The binder, an antibody Fv, covered a surface of rubredoxin from Euryarchaeota made up of cysteine-bearing loops and the adjoining strands, where charged side chains lay among hydrophobic ones. All structures and binding effects described here were computed, and none was measured.

Target sequence: MQRGRYGLQKRLKTRIISDKVFNTKGELMSMAKWQCLECAYMYNPEKGDKSQNVPPGTPFEKLPKTWRCPECKVSIQKYGVFVRRD

Starting design: VH: EVKLQESGAELVKPGASVKLSCKASGYTFTSNNVDWVKQRPGQGLEWIGNIVPQEGIINYNEKFKNKATLTVDTSSSTAYMQLSSLTSDDSAVYYCARRYFVKKDGKVTREEFWGQGTSVTVSS VL: DIVMTQSQKFMSTSVGDRVSITCKASQNIFNALSWYQQKPGKSPKPLIYWATRRYTGVPDRFTGSRSGTDFTLTISNVQSEDLADYFCEQRFGTATTFGAGTKLELK

Backbone model:
């Protein structure tokens, strides 16, 4: 089931049940997977990362600056280590 | 078969610039980092930097940020490194290396290939 | 920068021996260490990544291990073709750094 498909409803009575993430401009943020180029760990936003208290539904762009790859421990702040995978 | 072909040896004068190339063959759609490494005669390896072609992100060793300029042409699967303001300290063999992952029998393994090296000699 | 120290510049060995080449990181790098072999006039050949994992085609007589910040490349049953320089590399820091190398020589 595609997430966000029904995020906007035309009726006020319809509850919008959404785990969508929007930036400050109201744009839907990507739920793309990201791969560590050091160890091949795949960050899956749908699963999050329980080991670092990252809940399911957290896009990669919202990971805290203190987050590290759970496998190889490389910091998210090392540029170019993670690459988007569709 | 993945292969990295580096450009030929360079004999250049001090103060000049040189642009080295590193052409990958065997797969053109992989999102791979390309690393550049310097090795002076009889010395160890120094990392110059890398480029992430998919994201256009470039990381330089601070020592080389005013010496090297990394670029990539994704349509030709070629990485380039320009060295500027050459001095005798820049005389070295320069390698490119690429890494990617292969899924084999359900396991993800890393592959890494190095070019044959480009010798740069700076002489007056 | 993270300093990678290979304290032995040269090691002499004989065919059939077991040899261990060490590399010490100046700080915790977890498993972000690779080993390379380089013969004269050749580019480095990758042997080990993530401290313990062999690249495809690397003989199983090459093994990597880690104890804290101390890393070891062990070559069991040394062969004459194992004559080479061996370098460690860390990719944990923002700048990748290499050890100075250990030259393995046959007696």
């Amino acid at each position: 089931m595609q997430r966000g498909r029904y995020g906007l409803q035309k009726r006020l009575k319809t509850r919008i049940i959404s785990d969508k993430v929007f930036n400050t401009k109201g744009e839907l943020m990507s739920m793309a997977k990201w791969q560590c180029l050091e160890c091949a760990y795949m960050y899956n936003p749908e699963k999050g990362d329980k080991s670092q208290n990252v809940p399911p539904g957290t896009p990669f762009e919202k990971l805290p600056k203190t987050w590290r790859c759970p496998e190889c421990k490389v910091s998210i702040q090392k540029y170019g280590v993670f690459v988007r995978r569709d | 078969e993945v292969k990295l072909q580096e450009s030929g040896a360079e004999l250049v004068k001090p103060g000049a610039s040189v642009k080295l190339s590193c052409k990958a063959s065997g797969y053109t759609f992989t999102s791979n980092n390309v690393d550049w490494v310097k090795q002076r005669p009889g010395q160890g390896l120094e990392w110059i930097g890398n480029i992430v072609p998919q994201e256009g992100i470039i990381n330089y060793n601070e020592k080389f940020k005013n010496k090297a300029t990394l670029t990539v042409d994704t349509s030709s699967s070629t990485a380039y490194m320009q060295l500027s303001s050459l001095t005798s300290d820049d005389s070295a063999v320069y390698y490119c290396a690429r890494r990617y992952f292969v899924k084999k029998d359900g396991k993800v393994t890393r592959e890494e290939f190095w070019g044959q090296g480009t010798s740069v000699t700076v002489s007056s | 920068d993270i300093v990678m120290t290979q304290s032995q510049k040269f090691m002499s060995t004989s065919v059939g021996d077991r040899v261990s080449i060490t590399c010490k990181a100046s700080q915790n790098i977890f498993n972000a260490l690779s080993w390379y072999q380089q013969k004269p006039g050749k580019s480095p050949k990758p042997l080990i990544y993530w401290a313990t994992r062999r690249y495809t085609g690397v003989p199983d007589r090459f093994t990597g291990s880690r104890s804290g910040t101390d890393f070891t490349l062990t070559i069991s049953n040394v062969q004459s073709e194992d004559l080479a320089d061996y370098f460690c590399e860390q990719r944990f820091g923002t700048a990748t750094t290499f050890g100075a190398g250990t030259k393995l020589e046959l007696k």

The prefixes H: and L: mark the binder's heavy and light chains, and target residues carry no prefix. Numbering is sequential along each chain rather than following an antibody scheme. Each variant was built on, and compared with, the best design so far, called the template.

At the start, CDR-H2 lay against Y79, G80, V83 and R84, while CDR-H3 covered L37 through A40. The light chain touched R68 and E71 through K73, and also reached E38 and K78.

The first replacement, H:Q54S, shortened a CDR-H2 glutamine that rested on V83 and hydrogen-bonded to the R84 backbone. Predicted affinity was lower, and no reliable pose emerged. Serine was probably too short to span the same gap.

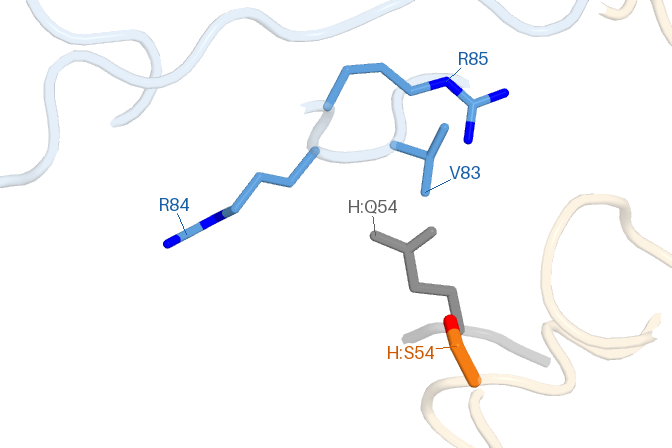
H:Q54S overlaid on the template's pose near V83, R84 and R85, with the old side chain gray, the new one orange and target residues blue. Only one of the repeated predictions is pictured each time, with dashes for its possible hydrogen bonds; the text counts only contacts that most of the models share.

In CDR-H3, H:R110V replaced an arginine that formed a salt bridge with E38 and a hydrogen bond to its backbone. The variant scored below the template and could not be placed with confidence. Valine's side chain offers neither a charge nor a hydrogen-bond donor, which likely explained the decline.

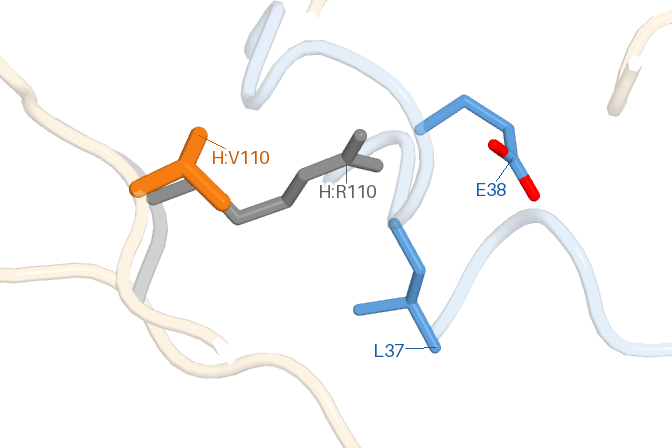
H:R110V overlaid on the template's pose beside L37 and E38.

H:R110L was then combined with L:R91S in CDR-L3. Both arginines paired with E38, and L:R91 also packed against that residue and made a backbone hydrogen bond to K78. The combination was predicted to be strongly deleterious, and its pose was uncertain. Removing both positive partners may have left the E38 carboxylate poorly compensated.

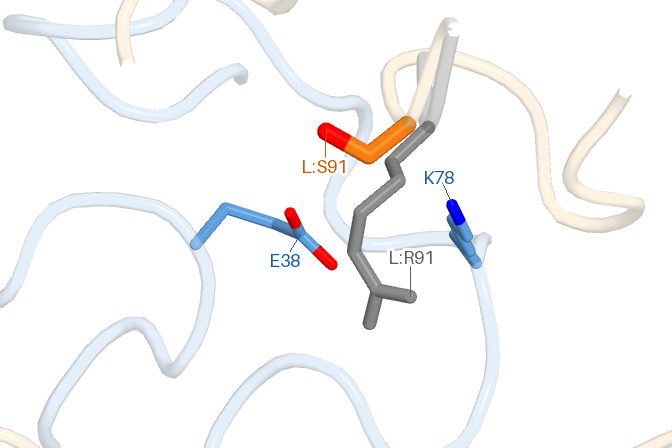
L:R91S overlaid on the template's pose beside E38 and K78.

H:R110D reversed the charge of the heavy-chain partner of E38, while L:F92Y added a hydroxyl to a CDR-L3 ring lying against R68 and K73. This variant scored below the template, with no dependable model of the complex. Repulsion between aspartate and E38 was a plausible cause, although the two replacements were not separated.

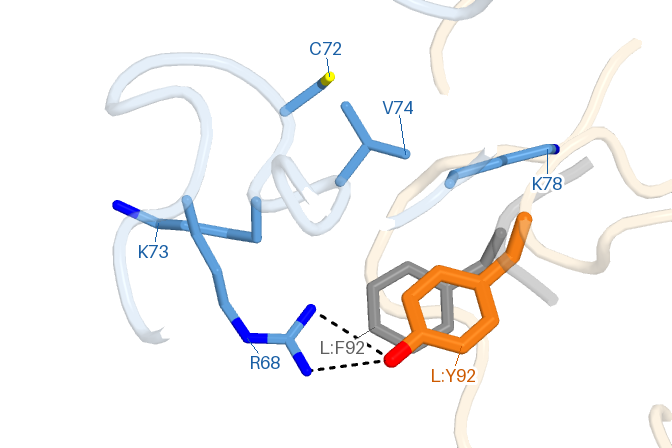
L:F92Y among R68, C72, K73, V74 and K78.

Two CDR-H2 positions changed together in H:E55D and H:I57W. The glutamate only grazed R84, and the isoleucine rested on Y79. The pair was predicted to be neutral and was not kept. H:D55 formed a salt bridge with R3 and both hydrogen-bonded to and packed against Y79, which H:W57 and now H:V52 also touched. L:F92 gained a backbone hydrogen bond to R68. The contacts did not explain why these additions brought no benefit.

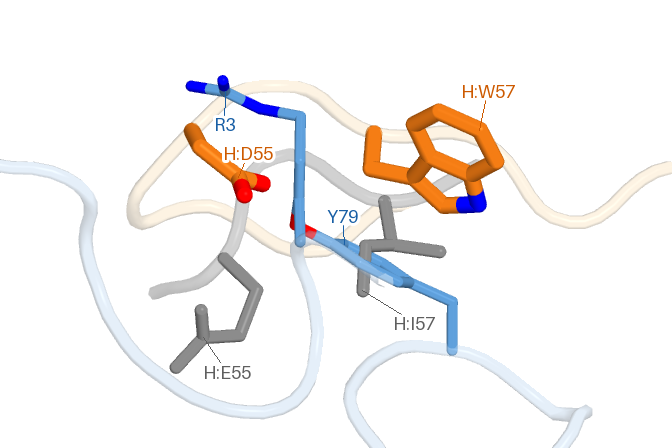
H:E55D and H:I57W near R3 and Y79, with the template overlaid on the new pose.

L:G93Q introduced a side chain at a CDR-L3 glycine that made a backbone hydrogen bond to K78. The replacement was predicted to be deleterious, and the binder's position was left unresolved. The loop may have needed a conformation that glycine adopts more readily than other residues.

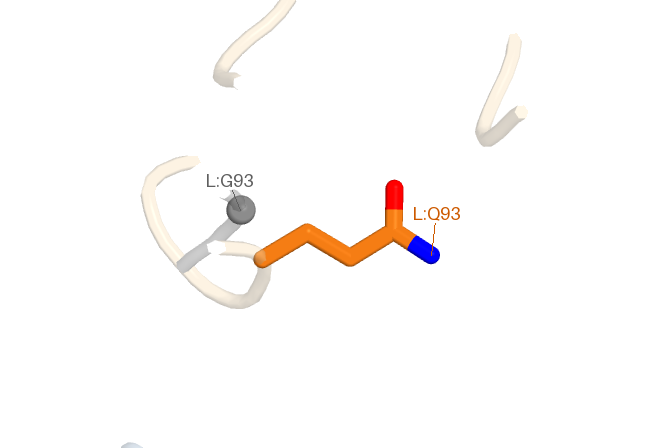
L:G93Q, with no target residue near enough to be drawn.

H:S31D in CDR-H1 was paired with L:T94Q in CDR-L3. The serine made only marginal contact with L37, V83 and R85, as did the threonine with K78. Predicted affinity was higher, and both replacements entered the template. H:D31 made a backbone hydrogen bond to R85, and L:Q94 lay against Y79. H:W47 also reached Y79, H:N50 took over from H:N59 in bonding to the Y79 backbone, and H:V52 left G80. An acidic group near R85 and a longer reach toward Y79 could each have helped.

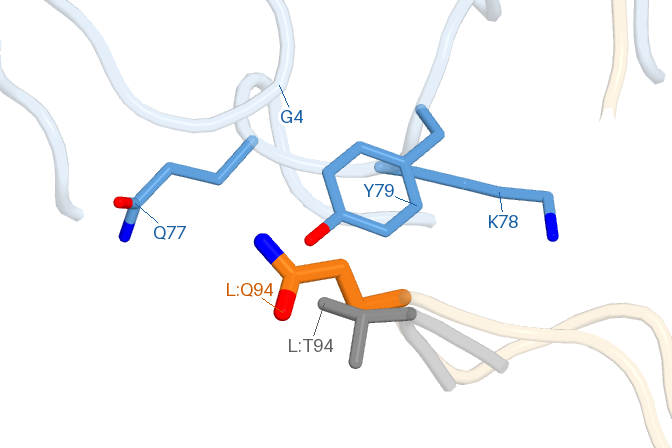
L:T94Q near G4, Q77, K78 and Y79, with the previous template overlaid on the new pose.

L:Q94S shortened the glutamine now resting on Y79, leaving H:D31 in place. The variant scored below the template. Serine merely brushed K78, and the pose shifted, with H:I57 and H:N59 engaging Y79 in place of H:W47 and H:N50. Since neither serine nor threonine made firm contact, glutamine's length probably mattered here.

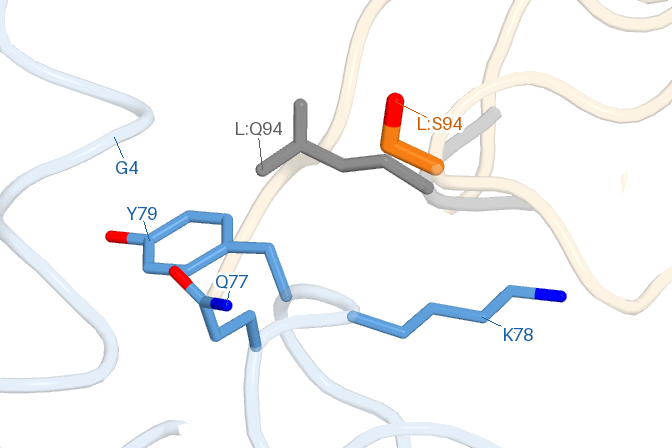
L:Q94S near G4, Q77, K78 and Y79.

H:R99H in CDR-H3 and L:A32L in CDR-L1 altered two residues that lacked any consistent contact with the target. Together they were predicted to be beneficial, and both were carried forward. H:H99 hydrogen-bonded to the L37 backbone, while L:L32 packed against E38 and C72. The pose moved, bringing H:I57 onto Y79 and G80 and restoring the bond from H:N59 to the Y79 backbone. H:W47 and H:N50 lost their Y79 contacts, and H:N33 lost a bond to the G80 backbone. Leucine may have filled space left by alanine, and histidine may have fitted better than arginine, but their contributions were not isolated.

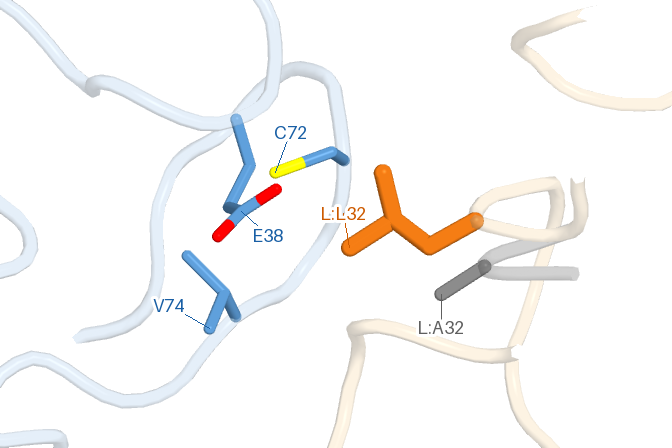
L:A32L beside E38, C72 and V74.

H:N59M replaced the CDR-H2 asparagine bonded to the Y79 backbone, and L:L32Y replaced the leucine against E38 and C72. Predicted affinity was much lower, and no trustworthy pose was obtained. Methionine cannot reproduce the amide's hydrogen bonding, and tyrosine may have been too bulky; either could have been responsible.

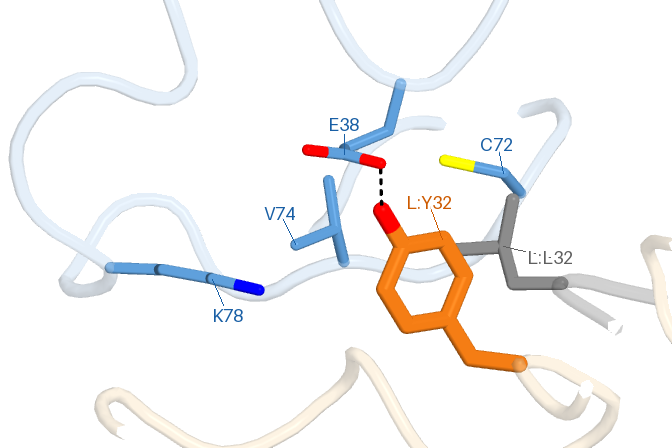
L:L32Y among E38, C72, V74 and K78.

L:L32I changed only the branching of the side chain facing E38 and C72. It was predicted to be neutral, so leucine stayed. Isoleucine kept both contacts and added V74, while H:R110 gained a hydrogen bond to the E38 backbone and L:W50 gained one to E38. The site seemed to accept either aliphatic shape at this size.

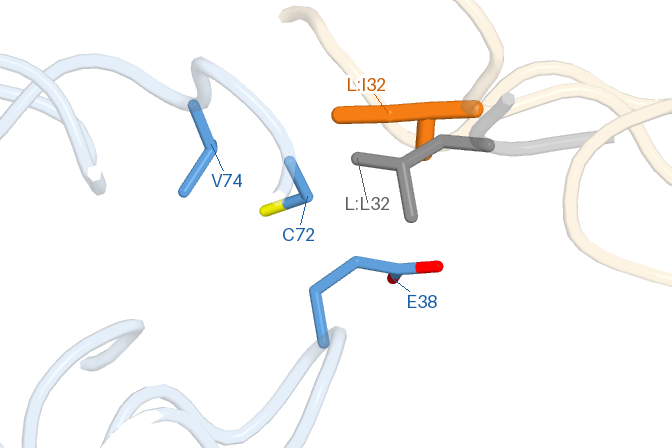
L:L32I beside E38, C72 and V74.

H:F101Y modified the CDR-H3 ring covering L37 through A40, and L:R91H replaced the light-chain arginine that paired with E38 and bonded to K78. The variant scored below the template. H:Y101 hydrogen-bonded to the backbones of L37, E38 and C39 but no longer packed against E38. H:H91 kept the packing and the K78 bond, but offered E38 a hydrogen bond instead of a salt bridge. H:Q54 also lost a bond to R85. The new polar contacts may not have repaid the lost charge pairing or the cost of burying a hydroxyl.

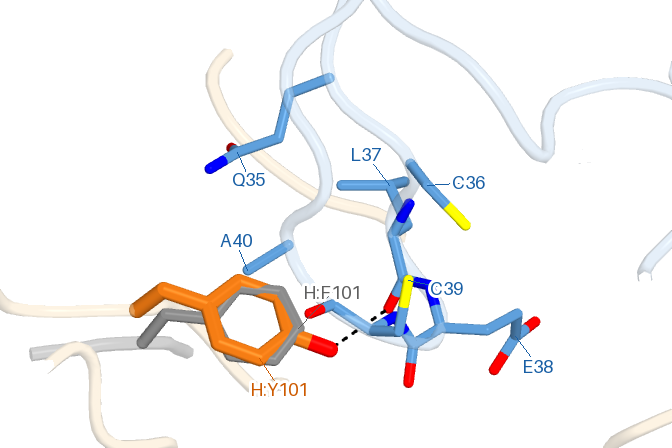
H:F101Y against the target segment from Q35 to A40.

H:V108T and H:T109E made CDR-H3 more polar at a valine that grazed A40 and a threonine with no persistent target contact. Predicted affinity was essentially unchanged, and the template was retained. H:T108 still only skimmed A40 and H:E109 found no partner, suggesting that both positions were peripheral.

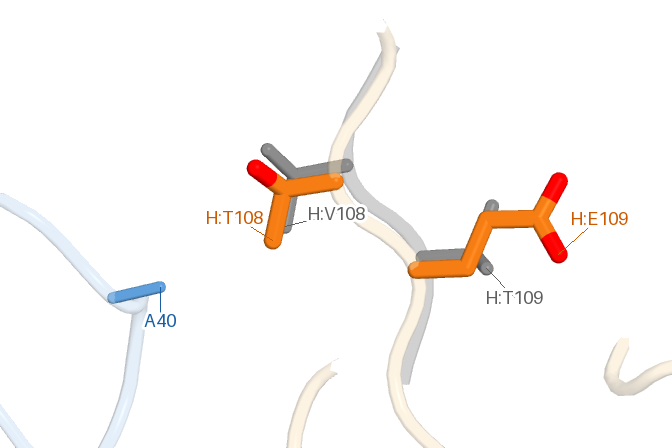
H:V108T and H:T109E near A40.

In CDR-L1, L:N31T changed an asparagine in slight contact with C72, and L:L32K changed the leucine against E38 and C72. The pair was predicted to be strongly deleterious. H:T109 aside, the nearby polar positions gave little guidance: L:T31 made no stable contact, whereas L:K32 packed against E38, C72 and V74, formed a salt bridge with E38 and bonded to its backbone. These contacts did not account for the outcome. Burying a charge in a partly nonpolar site may have cost more than the salt bridge returned, although an effect of L:N31T could not be excluded.

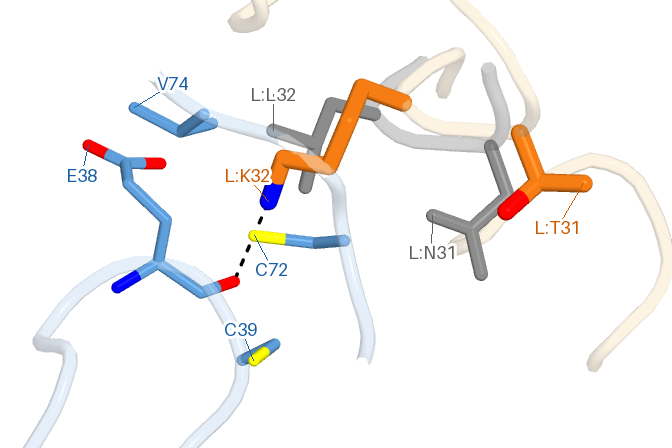
L:L32K and L:N31T near E38, C39, C72 and V74.

L:L32F placed a ring at the position touching E38 and C72, and L:F92Y altered the phenylalanine now lying on K73 and V74. The variant scored far below the template and gave no well-defined pose. Both variants with an aromatic residue at L:32 thus fared poorly, consistent with crowding. However, each carried a second replacement, and L:F92Y had also appeared in an earlier unfavorable pair.

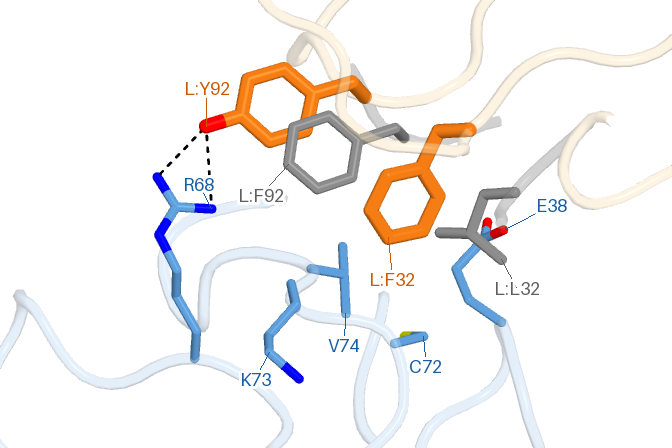
L:L32F and L:F92Y among E38, R68, C72, K73 and V74.

H:G56S added a small side chain at a CDR-H2 glycine without regular target contact. It scored level with the template and was not adopted. Serine likewise made no lasting contact, and the loop apparently tolerated it.

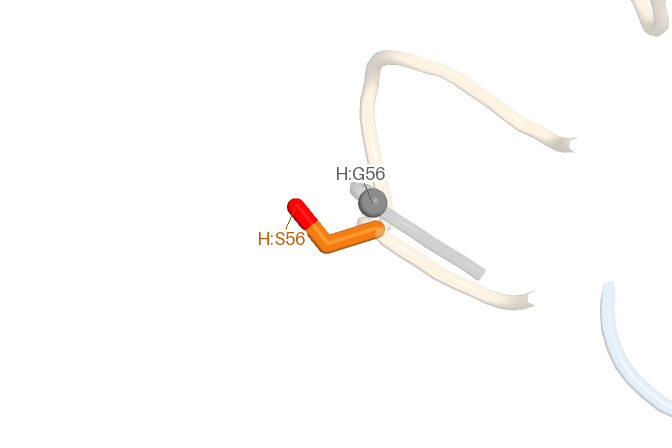
H:G56S, with no target residue near enough to be drawn.

H:N33Y enlarged a CDR-H1 asparagine that only brushed L37. The replacement was predicted to be beneficial and joined the template. Tyrosine packed against L37 and E38 and hydrogen-bonded to E38. It probably suited these neighbors by offering a nonpolar ring to the leucine and a hydroxyl to the glutamate.

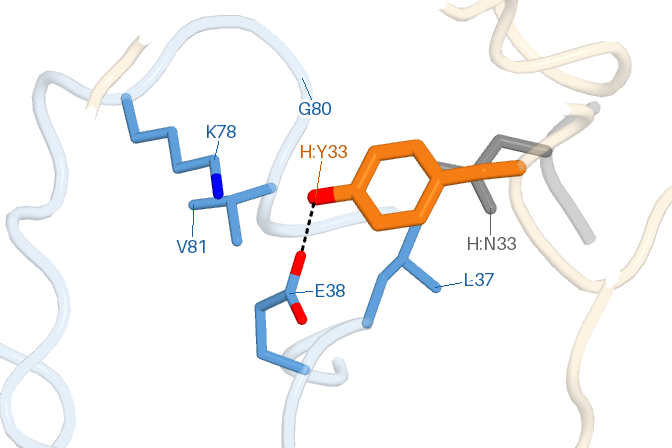
H:N33Y among L37, E38, K78, G80 and V81.

H:N32I in CDR-H1 and H:V52L in CDR-H2 replaced two residues resting on L37, the valine also touching G80. Predicted affinity was far lower. H:I32 lost steady contact, and H:L52 lay against V83 instead. H:Y33 exchanged its E38 contacts for G80, H:Q54 lost its bond to the R84 backbone, and L:Q94 gained one to the Y79 backbone. The new side chains likely disturbed a close fit around L37, despite being more hydrophobic.

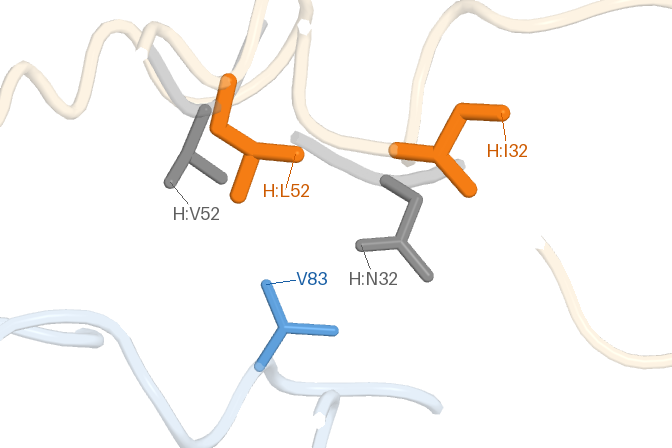
H:V52L and H:N32I with V83, with the template overlaid on the new pose.

The best design overall carried H:S31D, H:N33Y, H:R99H, L:A32L and L:T94Q. Its predicted affinity was far higher than that of the starting design, and its interface was modelled with confidence.

Final design: VH: EVKLQESGAELVKPGASVKLSCKASGYTFTDNYVDWVKQRPGQGLEWIGNIVPQEGIINYNEKFKNKATLTVDTSSSTAYMQLSSLTSDDSAVYYCARHYFVKKDGKVTREEFWGQGTSVTVSS VL: DIVMTQSQKFMSTSVGDRVSITCKASQNIFNLLSWYQQKPGKSPKPLIYWATRRYTGVPDRFTGSRSGTDFTLTISNVQSEDLADYFCEQRFGQATTFGAGTKLELK

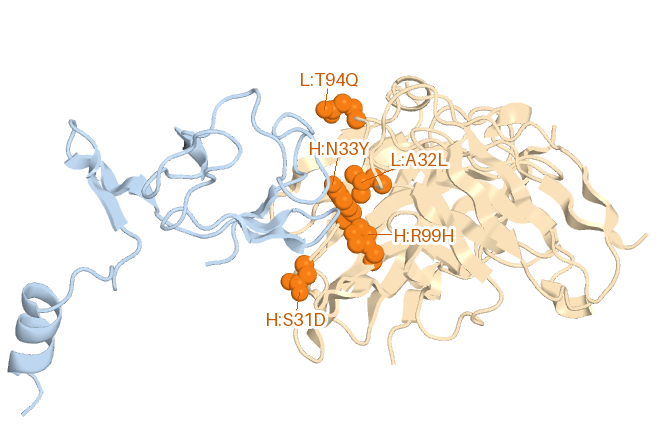
The whole final complex, with the target pale blue, the binder pale orange and side chains that differ from the start shown as orange spheres.

The predictions favored a binder that closely surrounded L37 and E38. Around L37 lay the compact H:N32 and H:V52, a backbone-bonding histidine at H:99 and a phenylalanine at H:101, with a tyrosine at H:33 spanning both target residues. E38 was best served by arginine at L:91 and a medium aliphatic residue, leucine or isoleucine, at L:32. Arginine was also preferred at H:110 when tested, although it was not among the final contacts. Along Q77 through R85, the favored design had long glutamines at H:54 and L:94, glycine at L:93, asparagine at H:59 for the Y79 backbone, and an aspartate at H:31 that formed a salt bridge with R85. Phenylalanines at L:30 and L:92 covered K73.

The predictions disfavored shortening those glutamines, replacing L:G93 with glutamine and removing the arginines near E38. On the less direct evidence of paired replacements, they also argued against rings or lysine at L:32, added hydroxyls at H:101 or L:92, and reshaping H:32 and H:52. Peripheral changes were neutral, and extra polar contacts alone did not ensure higher predicted affinity.